Target, large ribosomal subunit protein bL25 (rplY) from Marinomonas sp.: MSLSINAVARTQEGKGASRRLRNEGLVPAVIYGGETAPVSISFKDNELLKAVGTPGFLTGLVEVTVEGKTEQVLVKALQRHPSTGAVMHMDLQRAQADKAITTRVPLSFINAAQSEGVSKQGGRLTVESKLAEVRCLPANLPEVLTVDVIKGQLDQIFHLSDVILPEGVELVSLLKGEDHDQPIARIGKSKR

Starting antibody Fv, numbered sequentially along each chain: VH: QVQLVQSGAEVKKPGASVKLSCKASGYTFTSYYINWVRQAPGKGLEWIARINPNSGKTYYNEKFKGRATLTADKSTSTAYMQLSSLRSEDTAVYFCARDTYYYDSGLYDEYFDYWGQGTTVTVSS VL: DIVMTQSPSSLSASVGDRVTITCRASQDISSYVAWYQQKPGKAPKALIYAASSLQSGVPDRFTGSGSGTDFTLTISSLQPEDFADYFCQQSYDTPYTFGGGTKVEIK

Here is the predicted structure of the unmutated complex.
Amino acid sequence: MSLSINAVARTQEGKGASRRLRNEGLVPAVIYGGETAPVSISFKDNELLKAVGTPGFLTGLVEVTVEGKTEQVLVKALQRHPSTGAVMHMDLQRAQADKAITTRVPLSFINAAQSEGVSKQGGRLTVESKLAEVRCLPANLPEVLTVDVIKGQLDQIFHLSDVILPEGVELVSLLKGEDHDQPIARIGKSKR
Amino acid sequence: QVQLVQSGAEVKKPGASVKLSCKASGYTFTSYYINWVRQAPGKGLEWIARINPNSGKTYYNEKFKGRATLTADKSTSTAYMQLSSLRSEDTAVYFCARDTYYYDSGLYDEYFDYWGQGTTVTVSS
Amino acid sequence: DIVMTQSPSSLSASVGDRVTITCRASQDISSYVAWYQQKPGKAPKALIYAASSLQSGVPDRFTGSGSGTDFTLTISSLQPEDFADYFCQQSYDTPYTFGGGTKVEIK
Repeated sequence: MSLSINAVARTQEGKGASRRLRNEGLVPAVIYGGETAPVSISFKDNELLKAVGTPGFLTGLVEVTVEGKTEQVLVKALQRHPSTGAVMHMDLQRAQADKAITTRVPLSFINAAQSEGVSKQGGRLTVESKLAEVRCLPANLPEVLTVDVIKGQLDQIFHLSDVILPEGVELVSLLKGEDHDQPIARIGKSKR
Repeated sequence: QVQLVQSGAEVKKPGASVKLSCKASGYTFTSYYINWVRQAPGKGLEWIARINPNSGKTYYNEKFKGRATLTADKSTSTAYMQLSSLRSEDTAVYFCARDTYYYDSGLYDEYFDYWGQGTTVTVSS
Repeated sequence: DIVMTQSPSSLSASVGDRVTITCRASQDISSYVAWYQQKPGKAPKALIYAASSLQSGVPDRFTGSGSGTDFTLTISSLQPEDFADYFCQQSYDTPYTFGGGTKVEIK
């Protein structure tokens, strides 16, 4: 099941036009990428607020319908008001079925409590990275990537290479070699 | 102050080898990768290879694999590149550059923040 | 290999003009783009990293934007010292590759 939201095309652009849209309860956005020209759109603020709160909207494929035409996109950037947290602008990238995409996917660390490092050696899992950047075709985009820490010992550091990867999914950092295998979590004795 | 100081200009005949040096100062040499990039006259930039000076591990552009050899000497904070079987199209300015990756663990922002002054290599018969 | 297609290859502009240089990557490279300035006979100097972050010591008239495949370097008000060549570079995958360059000439 894909997430979906309706949008309206807009012809007004620029700083002043964007401010007027927001005063009318609309959030400006742009769809770009692929073989077609960028399209300026807007979302209803209340509909966007619900969508942003839906799991998978900010990290997965979304169907956006503009004047009866549906496009599959990824949220690539989201600007929030620094004091209120309100969404002020969104950048959306078109996803083409035969072209790889790059996006961030949540990491899920499982079995920490059952590990020897935590259960027997007085350790606590400290997560240093909550997201990992992946390359894959749109059809292969996972909702989450799992790191199984069941065999973790006290003072052990987990790295990107410890992530369980589905078929067709690559970690972007590791494309550059083994010494880009960054730490993502550790079992340590002291505070986080 | 971070500095990368490179060896002087070289003139070589086709088929010869050249070994270029890049002496680093003003930072911890083993904490940053060193990359080698060349620029032929009137041309753009071409990445050759990088070395991790701490481990000695190297990564080569396939175009230069078998001809380029990178080494590093921790005791003198000096990186070296040897290029063998020189041809006229190897005539270029060769730069060493410091890579930000190894210093900063949040490394989606990897780039070359400091460059040596360049070494001109001329290959002619 | 990821191809970085840079345009224009050259331009002429007056002091005070807004200048825009673009790079297009042959695939999605997220924000793994840096921009360099190179003056004649000199080594490149970093201006922008991570597509939009300003290198320390670089004037804020330089701005970078873009993500995915399309990237832009903008000089908001061209100064005499900005006469130079400009290059984009991707650091997404090896081999690292550069755009073909843009020569900026001041009228």

All structures here, and all verdicts on whether binding rises, falls or holds, are computed rather than measured.

## Step 1

Problem: Is VH S31K and Y103W with VL R24K something I'd regret ordering, binding-wise?

Solution: Not really; predicted binding is about the same. None of these positions holds a steady contact with the target, before or after. The starting design remains the current lead.

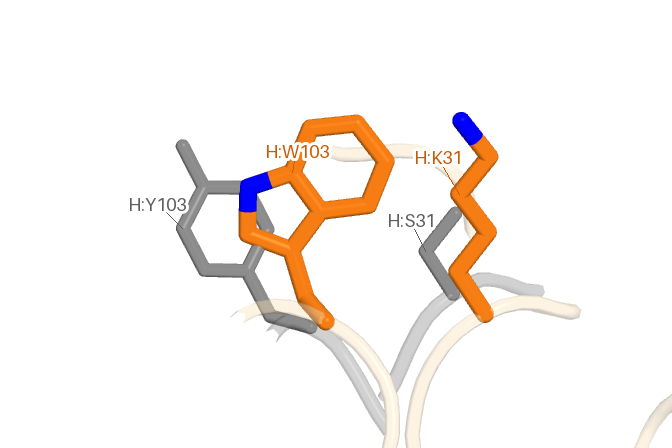
VH Y103W and S31K, with old side chains gray and new ones orange; target residues, blue in close-ups, are too distant to appear. Each close-up shows one of several predicted models, with close polar atoms joined by dashes; the discussion ignores those that don't recur across predictions.

## Step 2

Problem: Say we engineer in VH Y59S and L107Q with VL D28H. Gain, loss, or no real change?

Solution: A large predicted loss, so the lead stays. VL D28 had a salt bridge to target K76 and hydrogen bonds to target Q93 and T102, while VH Y59 rested against target G177 and D179. Disrupting either patch could hurt, but the variant cannot be placed reliably.

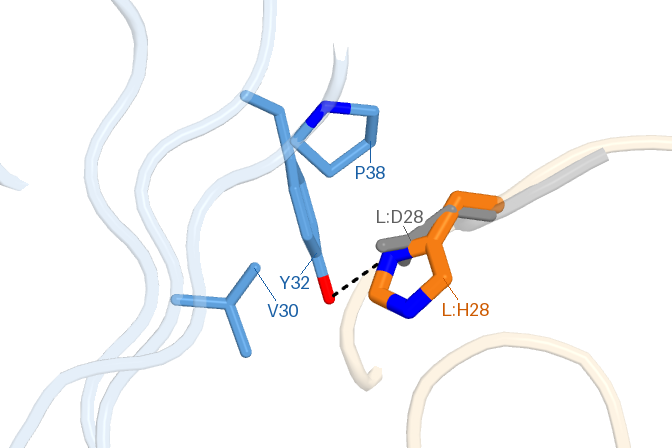
VL D28H, with the old binder overlaid on the new pose, beside target V30, Y32 and P38.

## Step 3

Problem: What's the effect on binding of VH S31K and D109P with VL R24K and T94Y?

Solution: Positive, by prediction, and this becomes the current lead. In CDR-L3, VL Y94 lies against target K176, which threonine only grazed. VL K24 brushes target G34, and neither VH mutation makes steady contact, though proline might stiffen CDR-H3. No single mutation can take the credit.

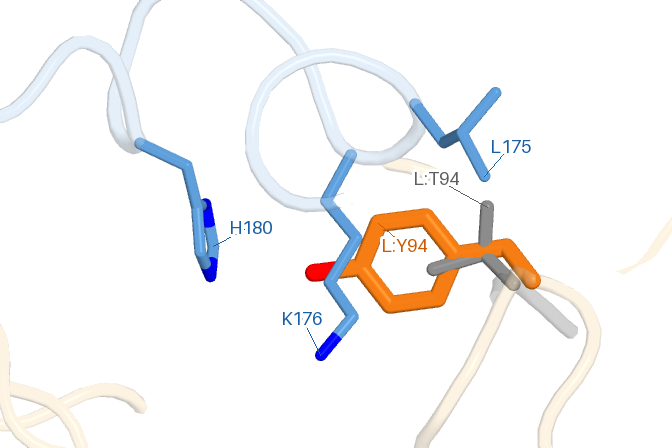
VL T94Y with target L175, K176 and H180.

## Step 4

Problem: What does VH Y101W with VL S30T do to binding?

Solution: It sharply weakens predicted binding, and neither mutation is kept. VH Y101 had contacted target H180 and the D179 backbone, while VL S30 hydrogen-bonded to target E133. Added bulk may crowd either site, but the new pose is too uncertain to tell.

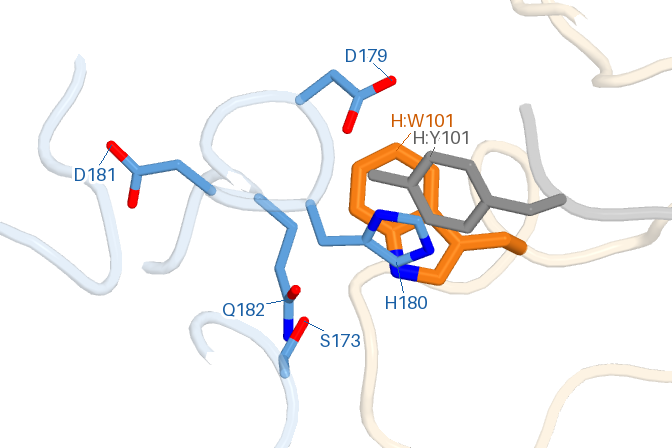
VH Y101W with target S173, D179, H180, D181 and Q182.

## Step 5

Problem: Would you keep the VH Y101G variant or drop it?

Solution: Drop it; modelled binding suffers. Glycine gives up this CDR-H3 residue's packing against target H180 and its hydrogen bond to the target D179 backbone. The salt bridge from VH E110 to target K176 also goes, suggesting that the ring supports neighboring contacts too.

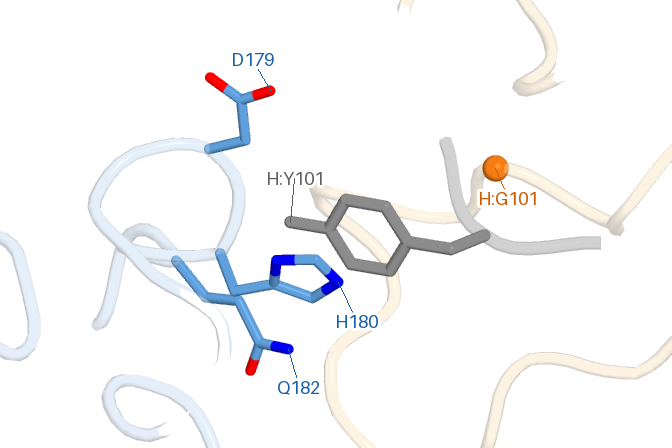
VH Y101G with target D179, H180 and Q182.

## Step 6

Problem: Would I regret ordering VH Y101W with VL Y94T?

Solution: Probably; predicted binding gets slightly worse, so the lead stands. Tryptophan still covers target H180 but lacks tyrosine's hydrogen bond, and VL T94 loses the packing against target K176. This milder drop hints that VL S30T, alone or in combination, contributed to the loss in step 4.

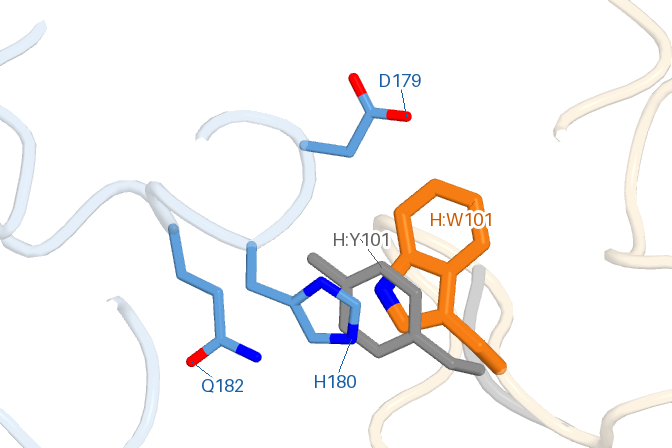
VH Y101W with target D179, H180 and Q182.

## Step 7

Problem: Say we engineer VL D93E into the binder. Gain, loss, or no real change?

Solution: A predicted gain, making this the current lead. In CDR-L3, aspartate sat against target L175, whereas glutamate forms a salt bridge with target R135. The charge is unchanged, so the extra methylene probably supplies the reach needed to meet the arginine.

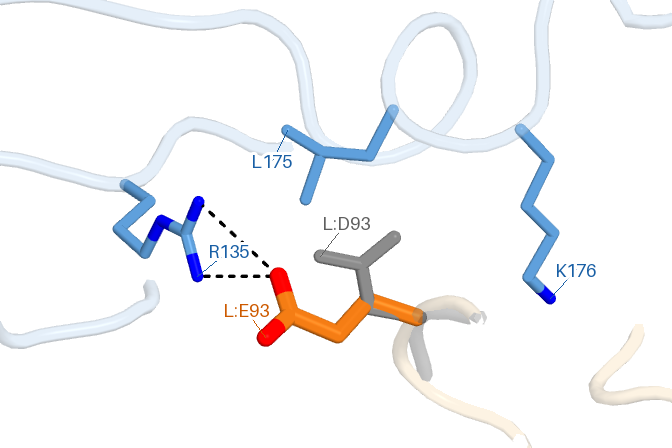
VL D93E with target R135, L175 and K176.

## Step 8

Problem: How do VH Y103L and E110W with VL D28N, Y32E and S91F affect binding?

Solution: Negatively, by a wide predicted margin; all are discarded. VH E110 had paired with target K176, VH Y103 had hydrogen-bonded to target H159, and VL Y32 to target E133. The mutations remove those bonding groups and may set two acids side by side. Without a trustworthy pose, the cause stays open.

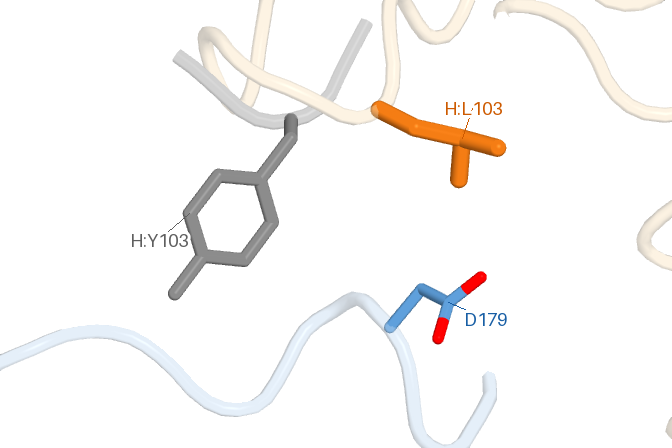
VH Y103L, with the old binder overlaid on the new pose, beside target D179.

## Step 9

Problem: What do VH K57H, Y101L, L107Y and E110T do to binding?

Solution: They greatly weaken computed binding, so the lead is unchanged. VH H57 and T110 lose the salt bridges to target E178 and K176, respectively, and VH L101 lets go of target H180. New hydrogen bonds, including one from VH Y107 to target R104, apparently cannot compensate.

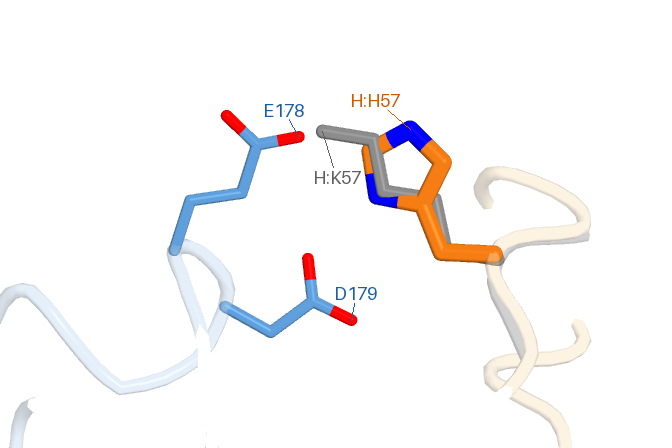
VH K57H with target E178 and D179.

## Step 10

Problem: Would you keep the VL Y94T variant or drop it?

Solution: Either way; predicted binding hardly shifts, and the lead retains tyrosine. Here threonine stays against target K176 and adds hydrogen bonds to the target L175 backbone. Losses elsewhere, including the VH E110 salt bridge, may cancel that benefit.

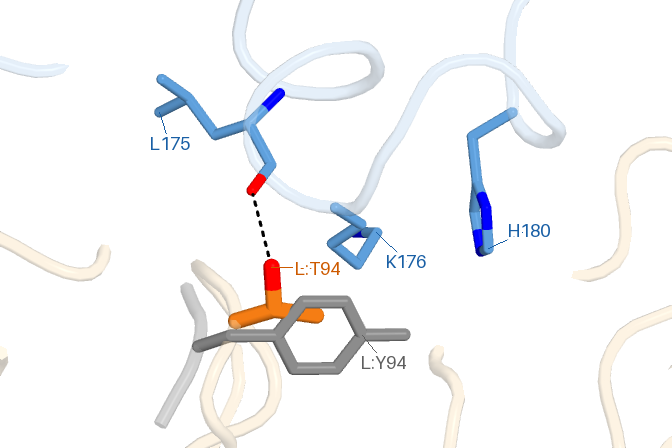
VL Y94T with target L175, K176 and H180.

## Step 11

Problem: Is VH K31R, Y102T, G106S and L107G with VL Y94T an order I'd regret?

Solution: No, predicted binding improves slightly, and this becomes the current lead. VL T94 again bonds to the target L175 backbone. VH S106 loses glycine's backbone hydrogen bond to target Q182, and the other mutated VH residues make no lasting contact. Since VL Y94T alone was neutral, the VH mutations probably contribute, but the contacts don't show how.

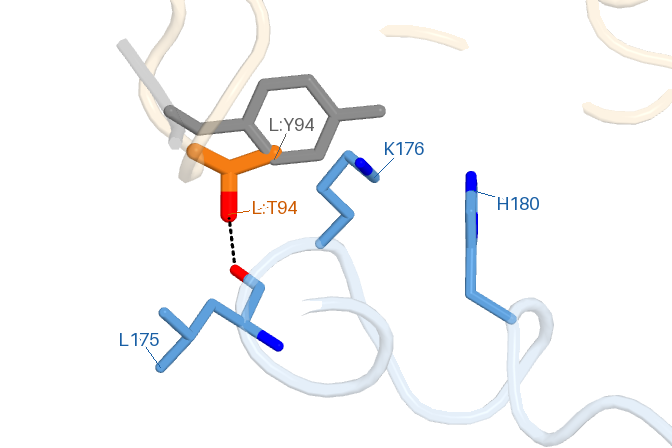
VL Y94T with target L175, K176 and H180.

## Step 12

Problem: Say we introduce VH R31K and Y101W with VL Y92W. Gain, loss, or no real change?

Solution: A large computed loss; the lead holds. VL Y92 had nestled among target T102, R135, V172 and L175, hydrogen-bonding to that threonine. Tryptophan may be too bulky there. Both VH residues have appeared without so steep a drop, casting suspicion on VL W92, though no dependable pose confirms it.

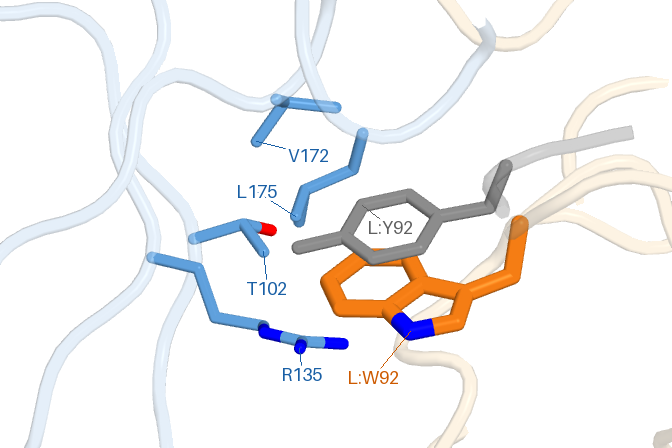
VL Y92W with target T102, R135, V172 and L175.

## Step 13

Problem: What's the effect of VH K57Y with VL Y32H on binding?

Solution: Positive, though the predicted gain is slight. Both join the current lead. In CDR-H2, VH Y57 gives up a salt bridge to target E178 and lies across target E178 and D179. In CDR-L1, VL H32 keeps the hydrogen bond to target E133 but loses touch with target V172. Either mutation could be responsible.

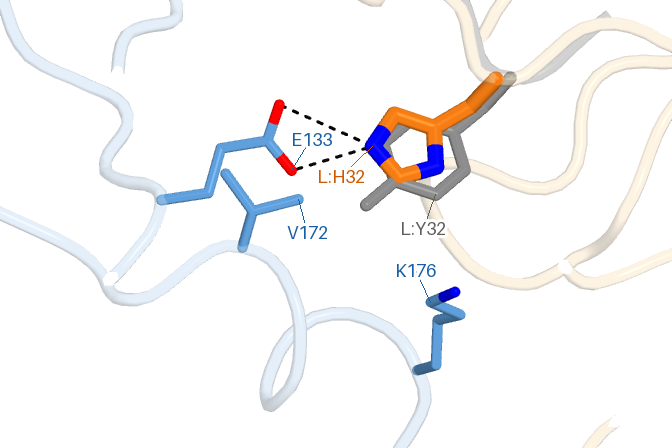
VL Y32H with target E133, V172 and K176.

## Step 14

Problem: What do VH Y101W and S105P with VL H32Y do to binding?

Solution: Nothing notable; modelled binding holds steady, as does the lead. VH W101 hydrogen-bonds to target H180, VL Y32 regains target V172, and VH P105 only skims the surface. Meanwhile VH Y103 loses its hydrogen bonds to target H159 and D181, perhaps offsetting the gains.

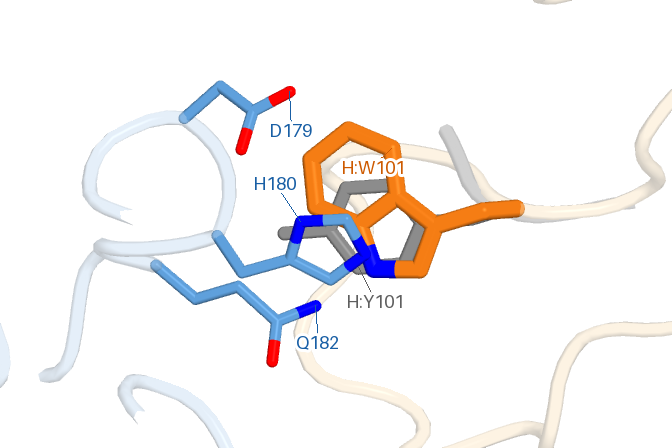
VH Y101W with target D179, H180 and Q182.

## Step 15

Problem: Would you keep the VL E93Y variant or drop it?

Solution: Drop it; binding is expected to suffer. Tyrosine touches target R135 and L175 but cannot form glutamate's salt bridge, and VH Y103 loses hydrogen bonds too. Together with step 7, this suggests that the position benefits from both reach and negative charge.

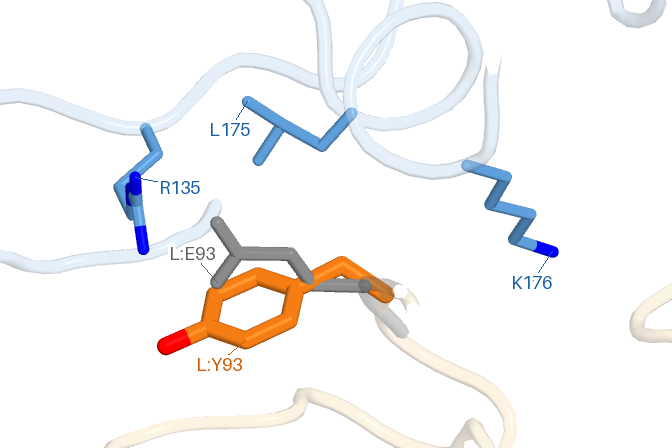
VL E93Y with target R135, L175 and K176.

## Step 16

Problem: Would I regret ordering VH R31K and Y57R with VL H32Y?

Solution: Probably; predicted binding slips slightly, and the lead stays. VH R57 touches target E178 without forming a salt bridge and loses the ring's contact with target D179. VL Y32 recovers target V172, while VH K31 makes no steady contact. The lost packing may matter, as may the hydrogen bonds VH Y103 again gives up.

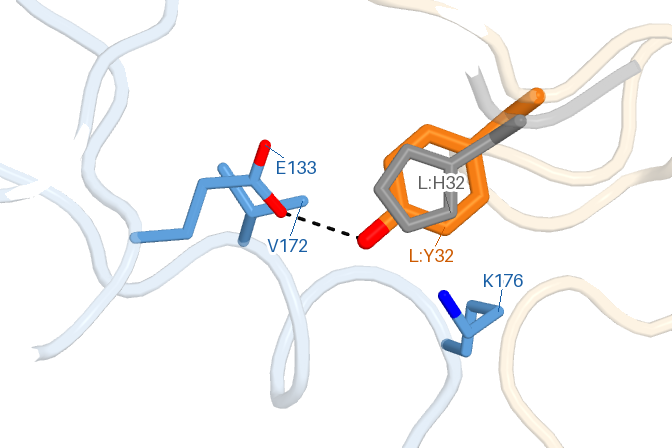
VL H32Y with target E133, V172 and K176.

## Step 17

Problem: Say we build in VH Y101W with VL H32Y. Gain, loss, or no real change?

Solution: No real change is predicted, so neither is adopted. VH W101 keeps target H180 but releases target Q182. VL Y32 still bonds to target E133 and adds packing against target V172 and K176. Both sites seem to accept these alternative aromatic rings.

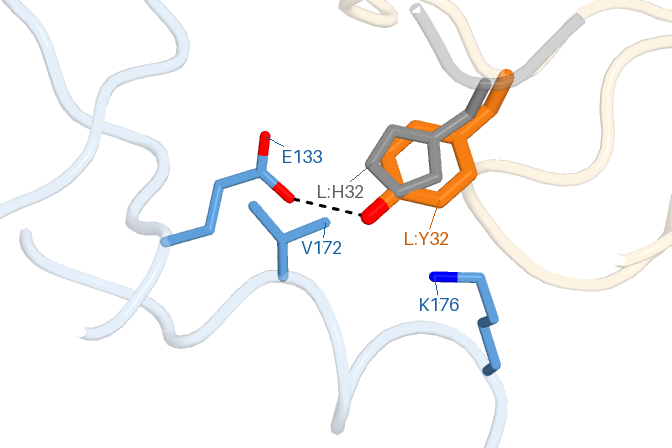
VL H32Y with target E133, V172 and K176.

## What the target favors

The best design comes from step 13, with a confidently modelled interface and far better predicted binding than the start. It carries VH S31R, K57Y, Y102T, G106S, L107G and D109P, plus VL R24K, Y32H and D93E.

Final design: VH: QVQLVQSGAEVKKPGASVKLSCKASGYTFTRYYINWVRQAPGKGLEWIARINPNSGYTYYNEKFKGRATLTADKSTSTAYMQLSSLRSEDTAVYFCARDTYTYDSSGYPEYFDYWGQGTTVTVSS VL: DIVMTQSPSSLSASVGDRVTITCKASQDISSHVAWYQQKPGKAPKALIYAASSLQSGVPDRFTGSGSGTDFTLTISSLQPEDFADYFCQQSYETPYTFGGGTKVEIK

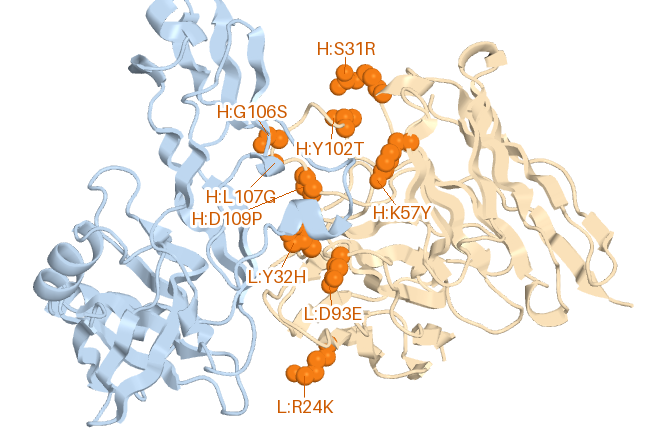
The whole final complex, with the target pale blue, the binder pale orange and side chains that differ from the start as orange spheres.

The predictions most clearly favor a long acidic side chain at VL 93, reaching target R135, and an aromatic ring at VH 101, against target H180. Single mutations support both.

Less directly, they favor keeping VH R50 paired with target D179, VH E110 with target K176, and VH Y103 hydrogen-bonded to target H159, with tyrosines at VH 33, 57 and 59 lining the target's G177–D179 loop. Around target T102 and E133, they favor VL D28, the small polar VL S30, VL Y92 and a hydrogen-bonding ring at VL 32. VL 94 accepts threonine or tyrosine.

They argue against stripping the ring from VH 101 or swapping VL E93's charge for a ring. Combinations that enlarge VL S30 or Y92, or remove the acids VH E110 or VL D28, also fare badly, although those mutations are never tested alone.